Biochemist: This site on the Clp protease adaptor ClpS from Flavobacteriales mixes oily and aromatic side chains with acids and amides on a mostly helical surface. A nanobody has to cover the first kind without stranding the second away from water. Here are the two chains.

Target: MSMNPEIDVLEEVLTVEETVDKKDLIVFNDDVNSFDHVINSLIKVCKHKPIQAEQCTFIVHYKGKCQVKRGDYEQLEPMCVALHDRGISAEIQ

Starting nanobody: DVQLQASGGGSVQAGGSLRLSCVASQNIVGTVVMGWYRQVPGSQRERVALILEDMTVYAGSVEGRFTISRDNAKNSIYLQMNNLKPEDSAVYYCRASGERYYWGQGTQVTVSS

Structure prediction before any mutation:
Amino acid sequence: MSMNPEIDVLEEVLTVEETVDKKDLIVFNDDVNSFDHVINSLIKVCKHKPIQAEQCTFIVHYKGKCQVKRGDYEQLEPMCVALHDRGISAEIQ
Amino acid sequence: DVQLQASGGGSVQAGGSLRLSCVASQNIVGTVVMGWYRQVPGSQRERVALILEDMTVYAGSVEGRFTISRDNAKNSIYLQMNNLKPEDSAVYYCRASGERYYWGQGTQVTVSS
């Protein structure tokens, strides 16, 4: 039997690191911001492609919130601050 | 790789109605944002109506007069345009958002007073 434990260990380590260290940046709906303003903000702040920003904005509008980015807290914090500076409700969860 | 075929444009008098159709070459209706844009020469394309599943968004200038709908079995979306006005005259484009934006060829709508 040729089982490769080194590959198995690498997959396990990568999986654990991804799940433990990741946070979500969530944008919430509000009545103040226009559809286009939210789209443009996601593109500029979160580096969304236009397609992604449009879909997220649709979901924010109809479902009340959408996850717009997943990453480490240090990556997400400046994005969250920038969204707040643009008047957009956002939280890191 | 997604091809969109738009049809249903034409000439009508103000107050009339038209129905635009857009058929997609792949089974994407109901899974991606699709919709209609319009353009007059010399201007940017403007968003008219969008649909994702049962969720819809309309431009303020057409709300109450236009209705976007979908038929997943026919892989199609539609735009029912009622109470048409001369300012609705434009080339109308169907769009789907997939790996990138996919655009159909335009269909001319002309509304005479």
């Amino acid at each position: 039997m040729s089982m490769n434990p080194e590959i198995d260990v690498l997959e396990e380590v990568l999986t654990v690191e991804e799940t433990v260290d990741k946070k979500d940046l969530i944008v919430f709906n509000d009545d103040v911001n226009s559809f286009d303003h939210v789209i443009n903000s996601l593109i500029k702040v979160c580096k969304h492609k236009p397609i992604q920003a449009e879909q997220c904005t649709f979901i924010v509008h109809y479902k009340g919130k959408c996850q717009v980015k997943r990453g480490d807290y240090e990556q997400l914090e400046p994005m969250c601050v920038a969204l707040h500076d643009r008047g957009i409700s956002a939280e890191i969860q | 790789d997604v091809q969109l075929q738009a049809s249903g444009g034409g000439s009508v008098q103000a107050g009339g109605s038209l129905r635009l159709s857009c058929v997609a070459s792949q089974n994407i209706v109901g899974t991606v944002v699709m919709g209609w844009y319009r353009q007059v020469p010399g201007s940017q394309r403007e968003r008219v109506a969008l649909i994702l599943e049962d969720m819809t968004v309309y431009a303020g200038s057409v709300e109450g007069r236009f209705t976007i709908s979908r038929d997943n079995a026919k892989n199609s979306i539609y735009l029912q345009m009622n109470n048409l006005k001369p300012e609705d005259s434009a080339v109308y484009y169907c769009r789907a958002s997939g790996e990138r934006y996919y655009w159909g060829q335009g269909t001319q709508v002309t509304v005479s007073s």

How do they meet?

Structural biologist: All the structures and outcomes I describe are computed, and none is measured. Numbering runs sequentially along each chain, without an antibody scheme. In the binder's CDR2, Leu50, Leu52, Met55 and Val57 cover an aromatic patch of target Phe35, Phe58 and Tyr62, and the backbone of binder Thr56 hydrogen-bonds to that tyrosine. Binder Val33 lies against target Glu54 and Phe58. Binder Arg47 and Arg95 form salt bridges with target Asp36 and Glu54, respectively, while binder Tyr101 rests on target Pro50 and hydrogen-bonds to Glu54. Each mutant is compared with its parent, the best design so far.

Biochemist: What do G98P and Y101D do together in CDR3?

Structural biologist: They are predicted to weaken binding. In the parent, Gly98 grazes target Ile51, and Tyr101 engages target Pro50 and Glu54. The mutant cannot be placed reliably, so its contacts are unknown. Proline may constrain the loop, or aspartate may repel Glu54, but the effects can't be separated.

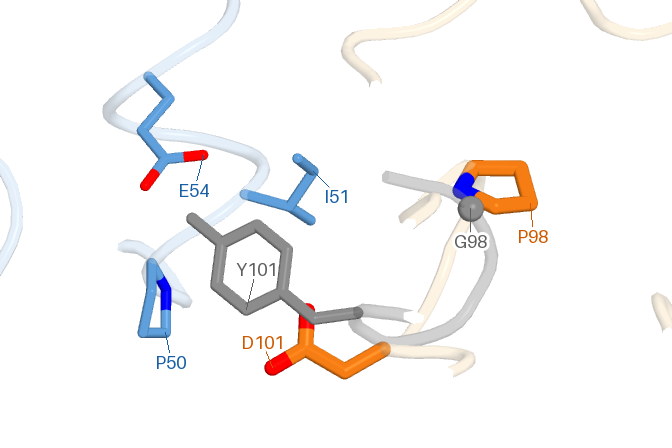
G98P and Y101D near target Pro50, Ile51 and Glu54, with old side chains in gray, new ones in orange and target residues in blue. The close-ups each come from a single predicted structure, whose polar contacts are dashed; a bond that most other predictions lack is treated as absent in the text.

Biochemist: And G98L with E99D, in the same loop?

Structural biologist: This mutant outperforms the parent in silico, so both mutations carry forward. Leu98 only brushes target Ile51, as glycine does, and neither acid at 99 holds a steady contact. The contacts don't explain the gain, though replacing glycine could make the loop less floppy.

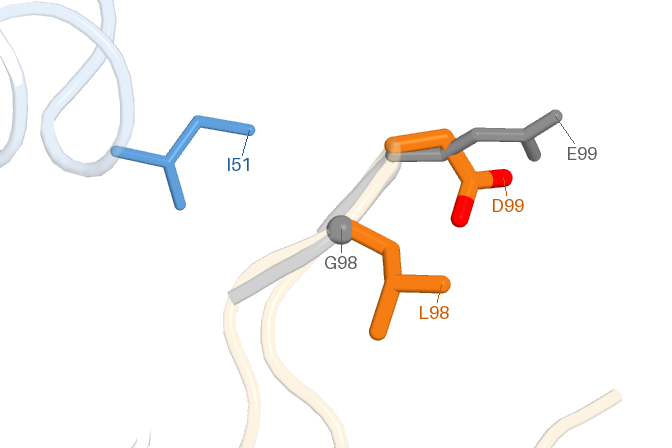
G98L and E99D beside target Ile51.

Biochemist: What about L52I in CDR2?

Structural biologist: The modelled interaction is about unchanged, and Leu52 stays. Isoleucine still leans on target Phe58 and also reaches Gln55, but binder Val57 loses its contact with Phe58. The two changes may offset each other.

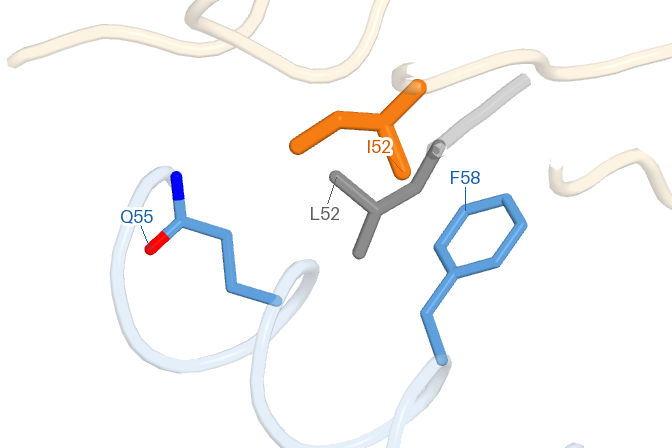
L52I with target Gln55 and Phe58.

Biochemist: Suppose the binder takes I51L in CDR2 and R95H in CDR3.

Structural biologist: It is expected to be a far weaker binder. The parent's own Ile51 hardly reaches target Phe58, whereas Arg95 pairs with target Glu54. No dependable pose emerges for the mutant. Histidine's short, mostly neutral ring may suit that spot poorly, although I51L could also contribute.

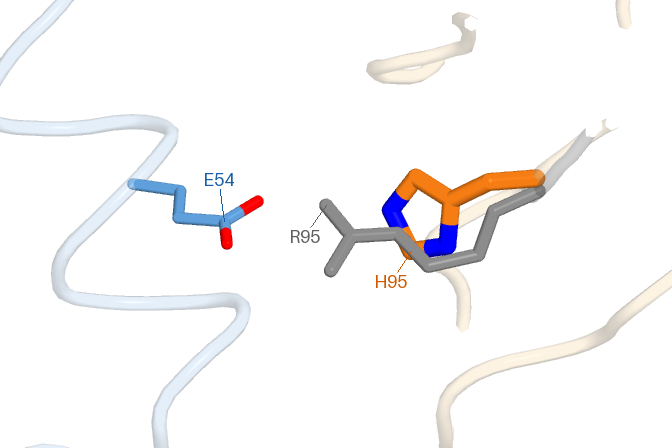
R95H near target Glu54, with the mutant laid onto the parent's pose.

Biochemist: How do L50G and L52R fare in CDR2?

Structural biologist: They roughly match the parent in silico and aren't kept. Leu50 covers target Phe35 and Phe58, while glycine merely skims Phe58. Arg52 trades Phe58 for packing and a hydrogen bond with target Gln55, and binder Arg47 gains a salt bridge to target Glu54. New polar contacts plausibly make up for the lost hydrophobic ones.

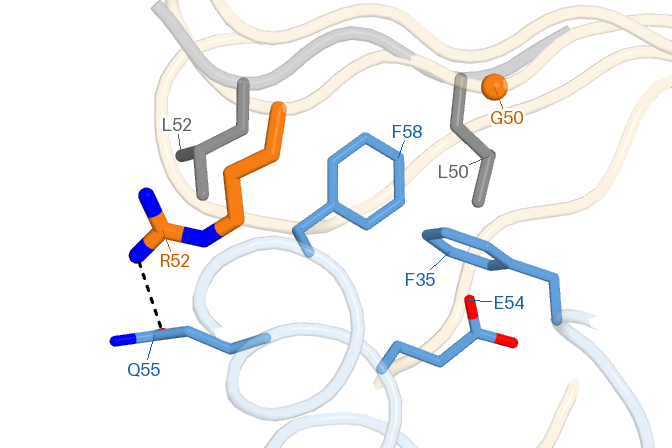
L50G and L52R among target Phe35, Glu54, Gln55 and Phe58.

Biochemist: Staying in CDR2, what about L50F with M55R?

Structural biologist: The modelled interaction gets weaker. Between them, Leu50 and Met55 touch target Phe35, Phe58 and Tyr62, and the mutant has no trustworthy pose to compare. A rigid ring at 50 might crowd that patch, or a charge at 55 might be costly to bury.

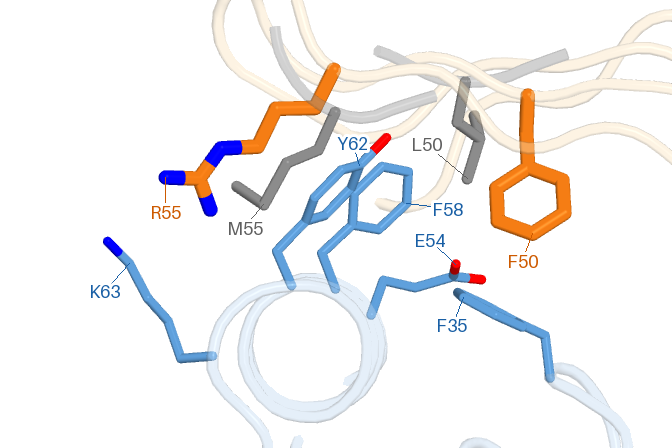
L50F and M55R with target Phe35, Glu54, Phe58, Tyr62 and Lys63.

Biochemist: What does V32A do in CDR1?

Structural biologist: It is predicted to strengthen binding, and joins Leu98 and Asp99 in the parent. Val32 has no lasting target contact, while alanine lightly touches target Ile51. Binder Ser97 gains a hydrogen bond to that isoleucine's backbone, and binder Val33 leaves target Phe58. I infer that the smaller side chain lets the loops settle differently against the target.

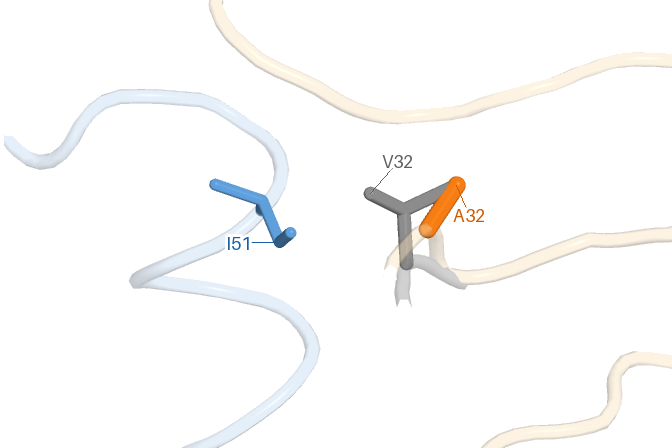
V32A near target Ile51, with the old binder laid onto the new pose.

Biochemist: And two aromatics in CDR2, L50W and V57F?

Structural biologist: That mutant underperforms in silico. Both positions still contact target Phe35 and Phe58, and Trp50 adds target Ile39 and Glu54, but binder Ser97 loses its bond to target Ile51. The larger rings may nudge the binder out of place, so touching more residues need not mean a better fit.

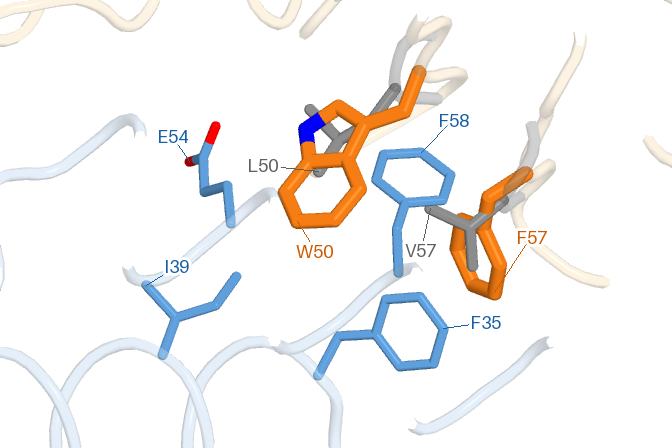
L50W and V57F against target Phe35, Ile39, Glu54 and Phe58.

Biochemist: What happens with L98A in CDR3?

Structural biologist: It is expected to be a weaker binder. In the current parent, Leu98 and target Ile51 share a hydrogen bond between their backbones, whereas Ala98 makes only a glancing contact. Alanine has the same backbone groups, so leucine's side chain probably helps to position them.

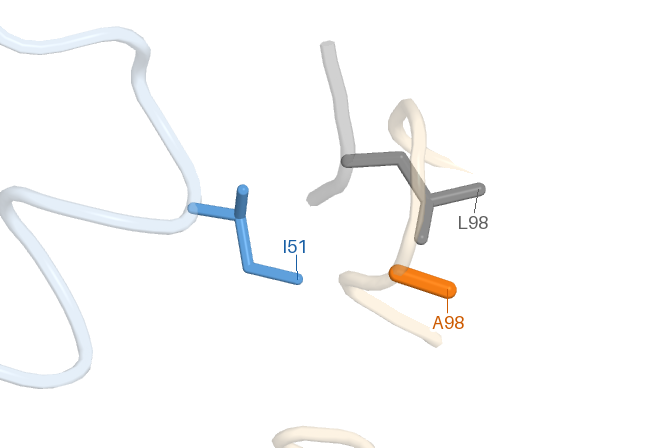
L98A beside target Ile51.

Biochemist: How about M55F in CDR2?

Structural biologist: The modelled interaction gets much weaker. Phe55 keeps methionine's contacts with target Phe58 and Tyr62 and adds His61, but the pose shifts. Binder Val33 regains Phe58, the Leu98 backbone bonds to target Gln55, and Tyr101 bonds to the backbone of target Ile51. In exchange, binder Leu52 leaves Gln55, and Thr56 and Ser97 lose their hydrogen bonds to the target. Flexible methionine seems to fit where a stiff ring forces a rearrangement.

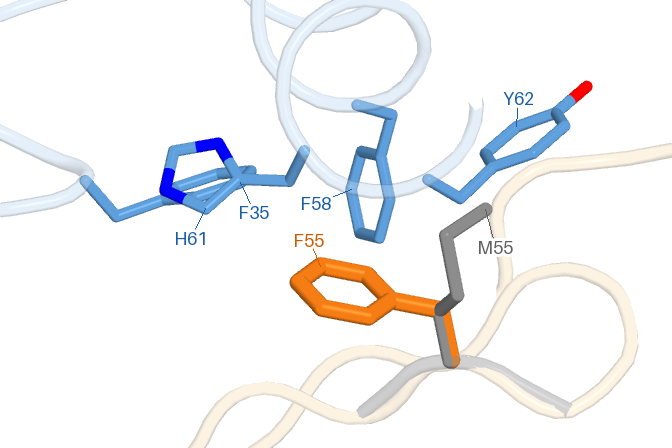
M55F with target Phe35, Phe58, His61 and Tyr62, the old binder laid onto the new pose.

Biochemist: What if CDR3 takes L98N and D99N?

Structural biologist: The pair is predicted to weaken binding greatly. Leu98's backbone bond to target Ile51 disappears, as does Asp99's faint contact with target Lys49 and Pro50, and both asparagines just brush Ile51. Binder Ser97 and Tyr101 also lose their hydrogen bonds to the target. The loop appears less well seated, whether from losing the leucine, the charge or both.

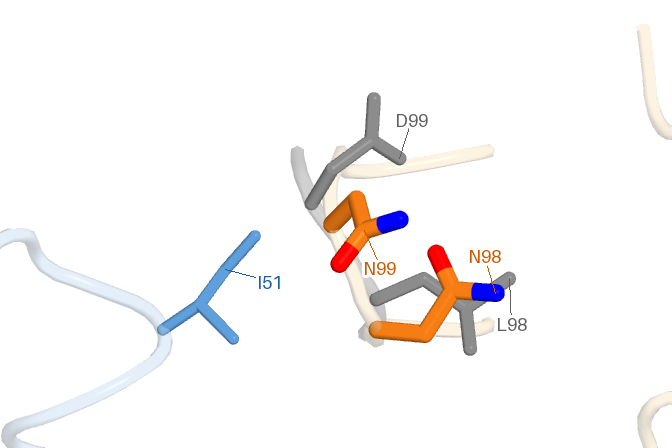
L98N and D99N near target Ile51, with the old binder laid onto the new pose.

Biochemist: And R95Y, also in CDR3?

Structural biologist: It underperforms by a wide margin in silico. Tyrosine replaces the salt bridge to target Glu54 with packing and a hydrogen bond. Meanwhile, binder Tyr101 loses its bond to Glu54, and Ser97 its bond to target Ile51. A bulky ring may be hard to accommodate here even when it reaches the same partner.

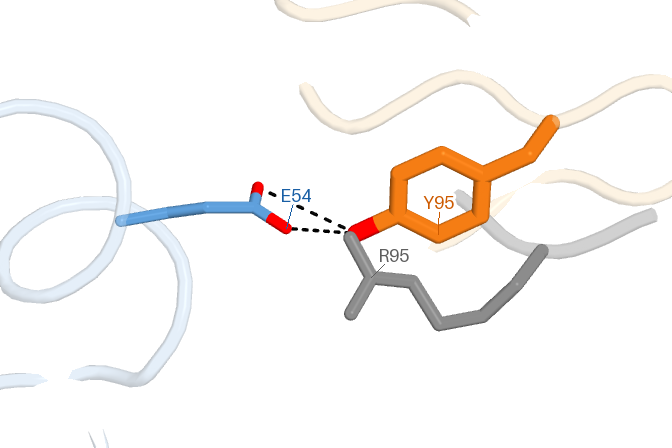
R95Y beside target Glu54.

Biochemist: What does T56S do in CDR2?

Structural biologist: Predicted binding stays about the same, and the parent keeps threonine. Either residue hydrogen-bonds to target Tyr62 through its backbone, so the methyl group appears dispensable.

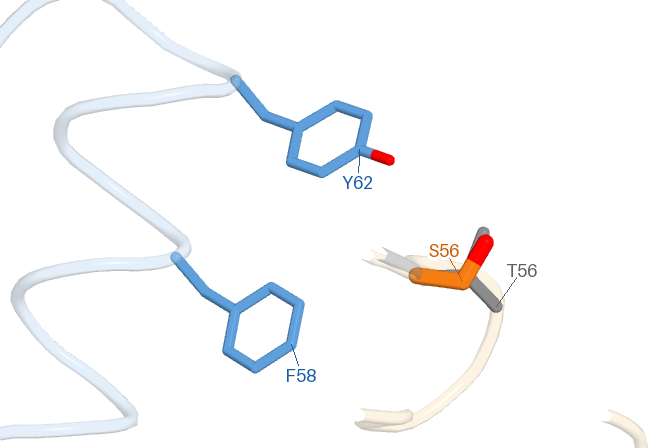
T56S with target Phe58 and Tyr62.

Biochemist: And T56V?

Structural biologist: It is expected to be a comparable binder, so Thr56 stays again. Valine swaps the hydroxyl for a methyl, and the backbone bond to target Tyr62 persists. Together, the two mutants suggest that this position works mainly through its main chain.

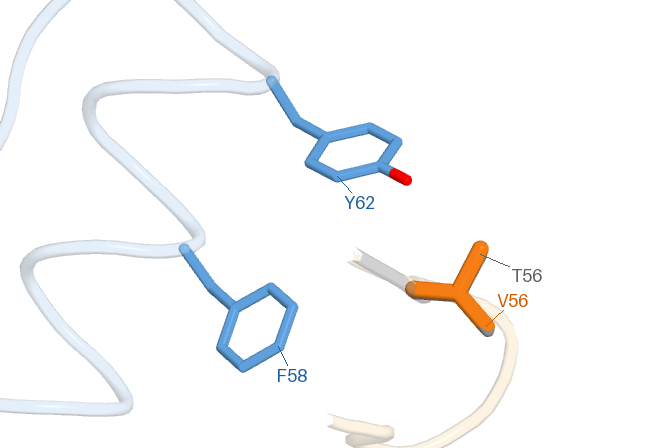
T56V with target Phe58 and Tyr62.

Biochemist: How does Y101F fare in CDR3?

Structural biologist: The modelled interaction gets weaker. The ring still rests on target Pro50 and now meets target Ile51, but without a hydroxyl it cannot hydrogen-bond to Glu54. A polar tip seems to suit this spot, whether through that bond or through how the ring sits beside the acid.

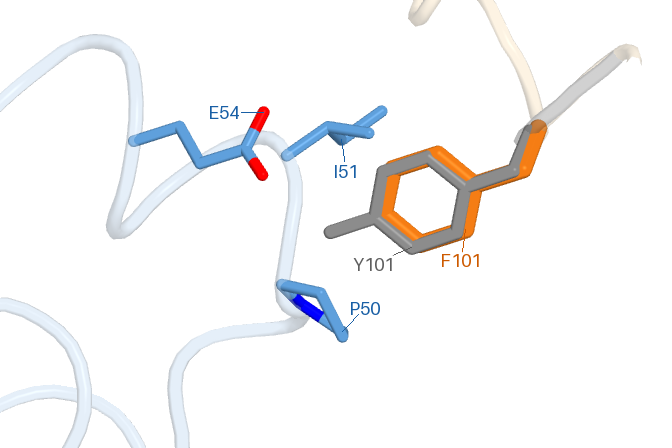
Y101F with target Pro50, Ile51 and Glu54, the old binder laid onto the new pose.

Biochemist: What about L98R in that loop?

Structural biologist: It is predicted to weaken binding. Arginine only skims target Ile51, and the hydrogen bonds to that residue's backbone from binder positions 97 and 98 both go. As with alanine and asparagine, the replacement seems not to hold the loop the way leucine does.

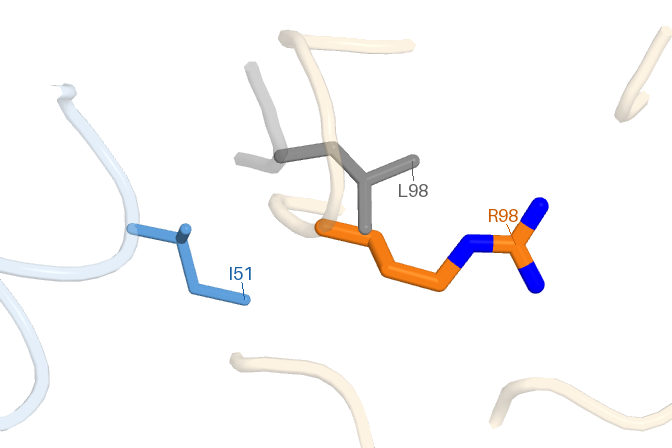
L98R beside target Ile51.

Biochemist: And R95L, nearby in CDR3?

Structural biologist: It performs about as well as the parent in silico, and Arg95 stays. Leucine scarcely reaches target Glu54, so the salt bridge is gone, along with the hydrogen bonds from binder Ser97 to target Ile51 and from Tyr101 to Glu54. The contacts don't explain this tolerance. R95Y loses those same interactions, so its large penalty more likely comes from shape than from missing charge.

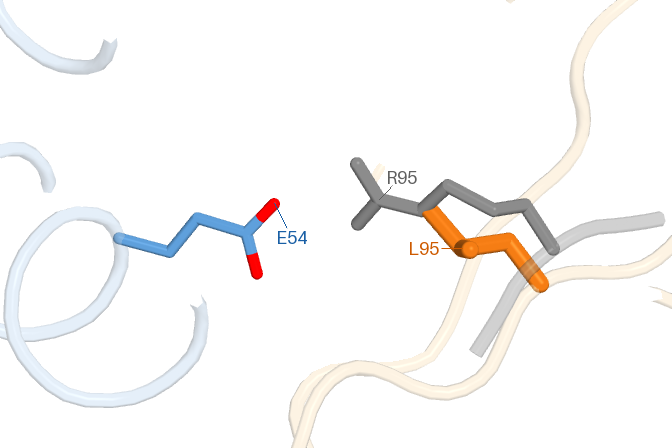
R95L beside target Glu54.

Biochemist: What does L52N do in CDR2?

Structural biologist: It is predicted to strengthen binding greatly, and it is kept. Like leucine in this parent, asparagine lies against target Gln55 and Phe58, but its amide also hydrogen-bonds to Gln55. Binder Val33 gains contact with Gln55, and Ser97 with target Pro50, although Ser97's bond to target Ile51 and Tyr101's to Glu54 are lost. Asparagine probably satisfies the glutamine while staying against the ring. Isoleucine offers no such bond, and arginine, in its double mutant, makes it but leaves Phe58.

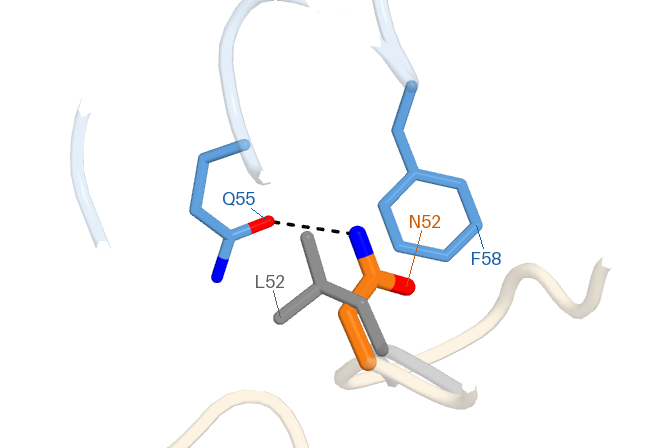
L52N with target Gln55 and Phe58.

Biochemist: Which design comes out best overall?

Structural biologist: The one carrying V32A, L52N, G98L and E99D. It is expected to be a far stronger binder than the starting nanobody, and its interface is predicted with confidence.

Its sequence is: DVQLQASGGGSVQAGGSLRLSCVASQNIVGTAVMGWYRQVPGSQRERVALINEDMTVYAGSVEGRFTISRDNAKNSIYLQMNNLKPEDSAVYYCRASLDRYYWGQGTQVTVSS

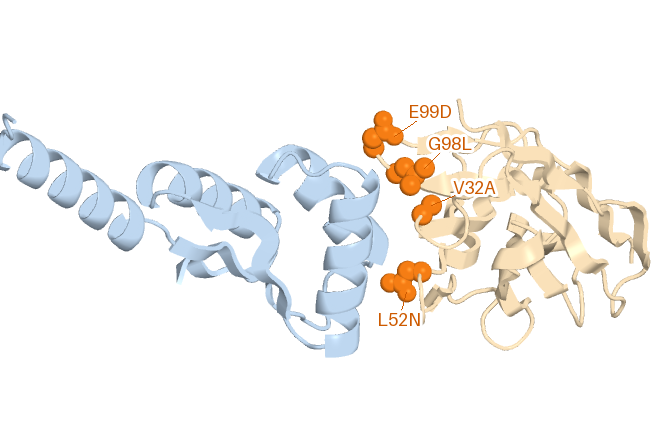
The whole final complex, with the target in pale blue, the binder in pale orange and side chains that differ from the start as orange spheres.

Biochemist: So what does this target want from a binder?

Structural biologist: The predictions favor moderately sized, nonaromatic hydrophobic residues over target Phe35, Phe58 and Tyr62, supplied here by binder Leu50, Met55 and Val57. Beside them, they favor a compact polar partner for target Gln55, namely Asn52, with binder Glu53 also bonding to that glutamine. Position 56 contributes its backbone and accepts threonine, serine or valine.

Around target Pro50 and Ile51, they favor a small binder residue at 32, leucine at 98 with its backbone bond, and tyrosine over phenylalanine at 101. Target Asp36 pairs with framework Arg47, which no mutant changes. Target Glu54 meets binder Val33, a hydrogen bond from Ser97 and a salt bridge from Arg95, though leucine is tolerated at 95.

What they disfavor most clearly is a ring at binder position 55 or 95, followed by a small or polar replacement for Leu98. Aromatics at 50 and 57 also look unpromising, though that evidence comes only from double mutants.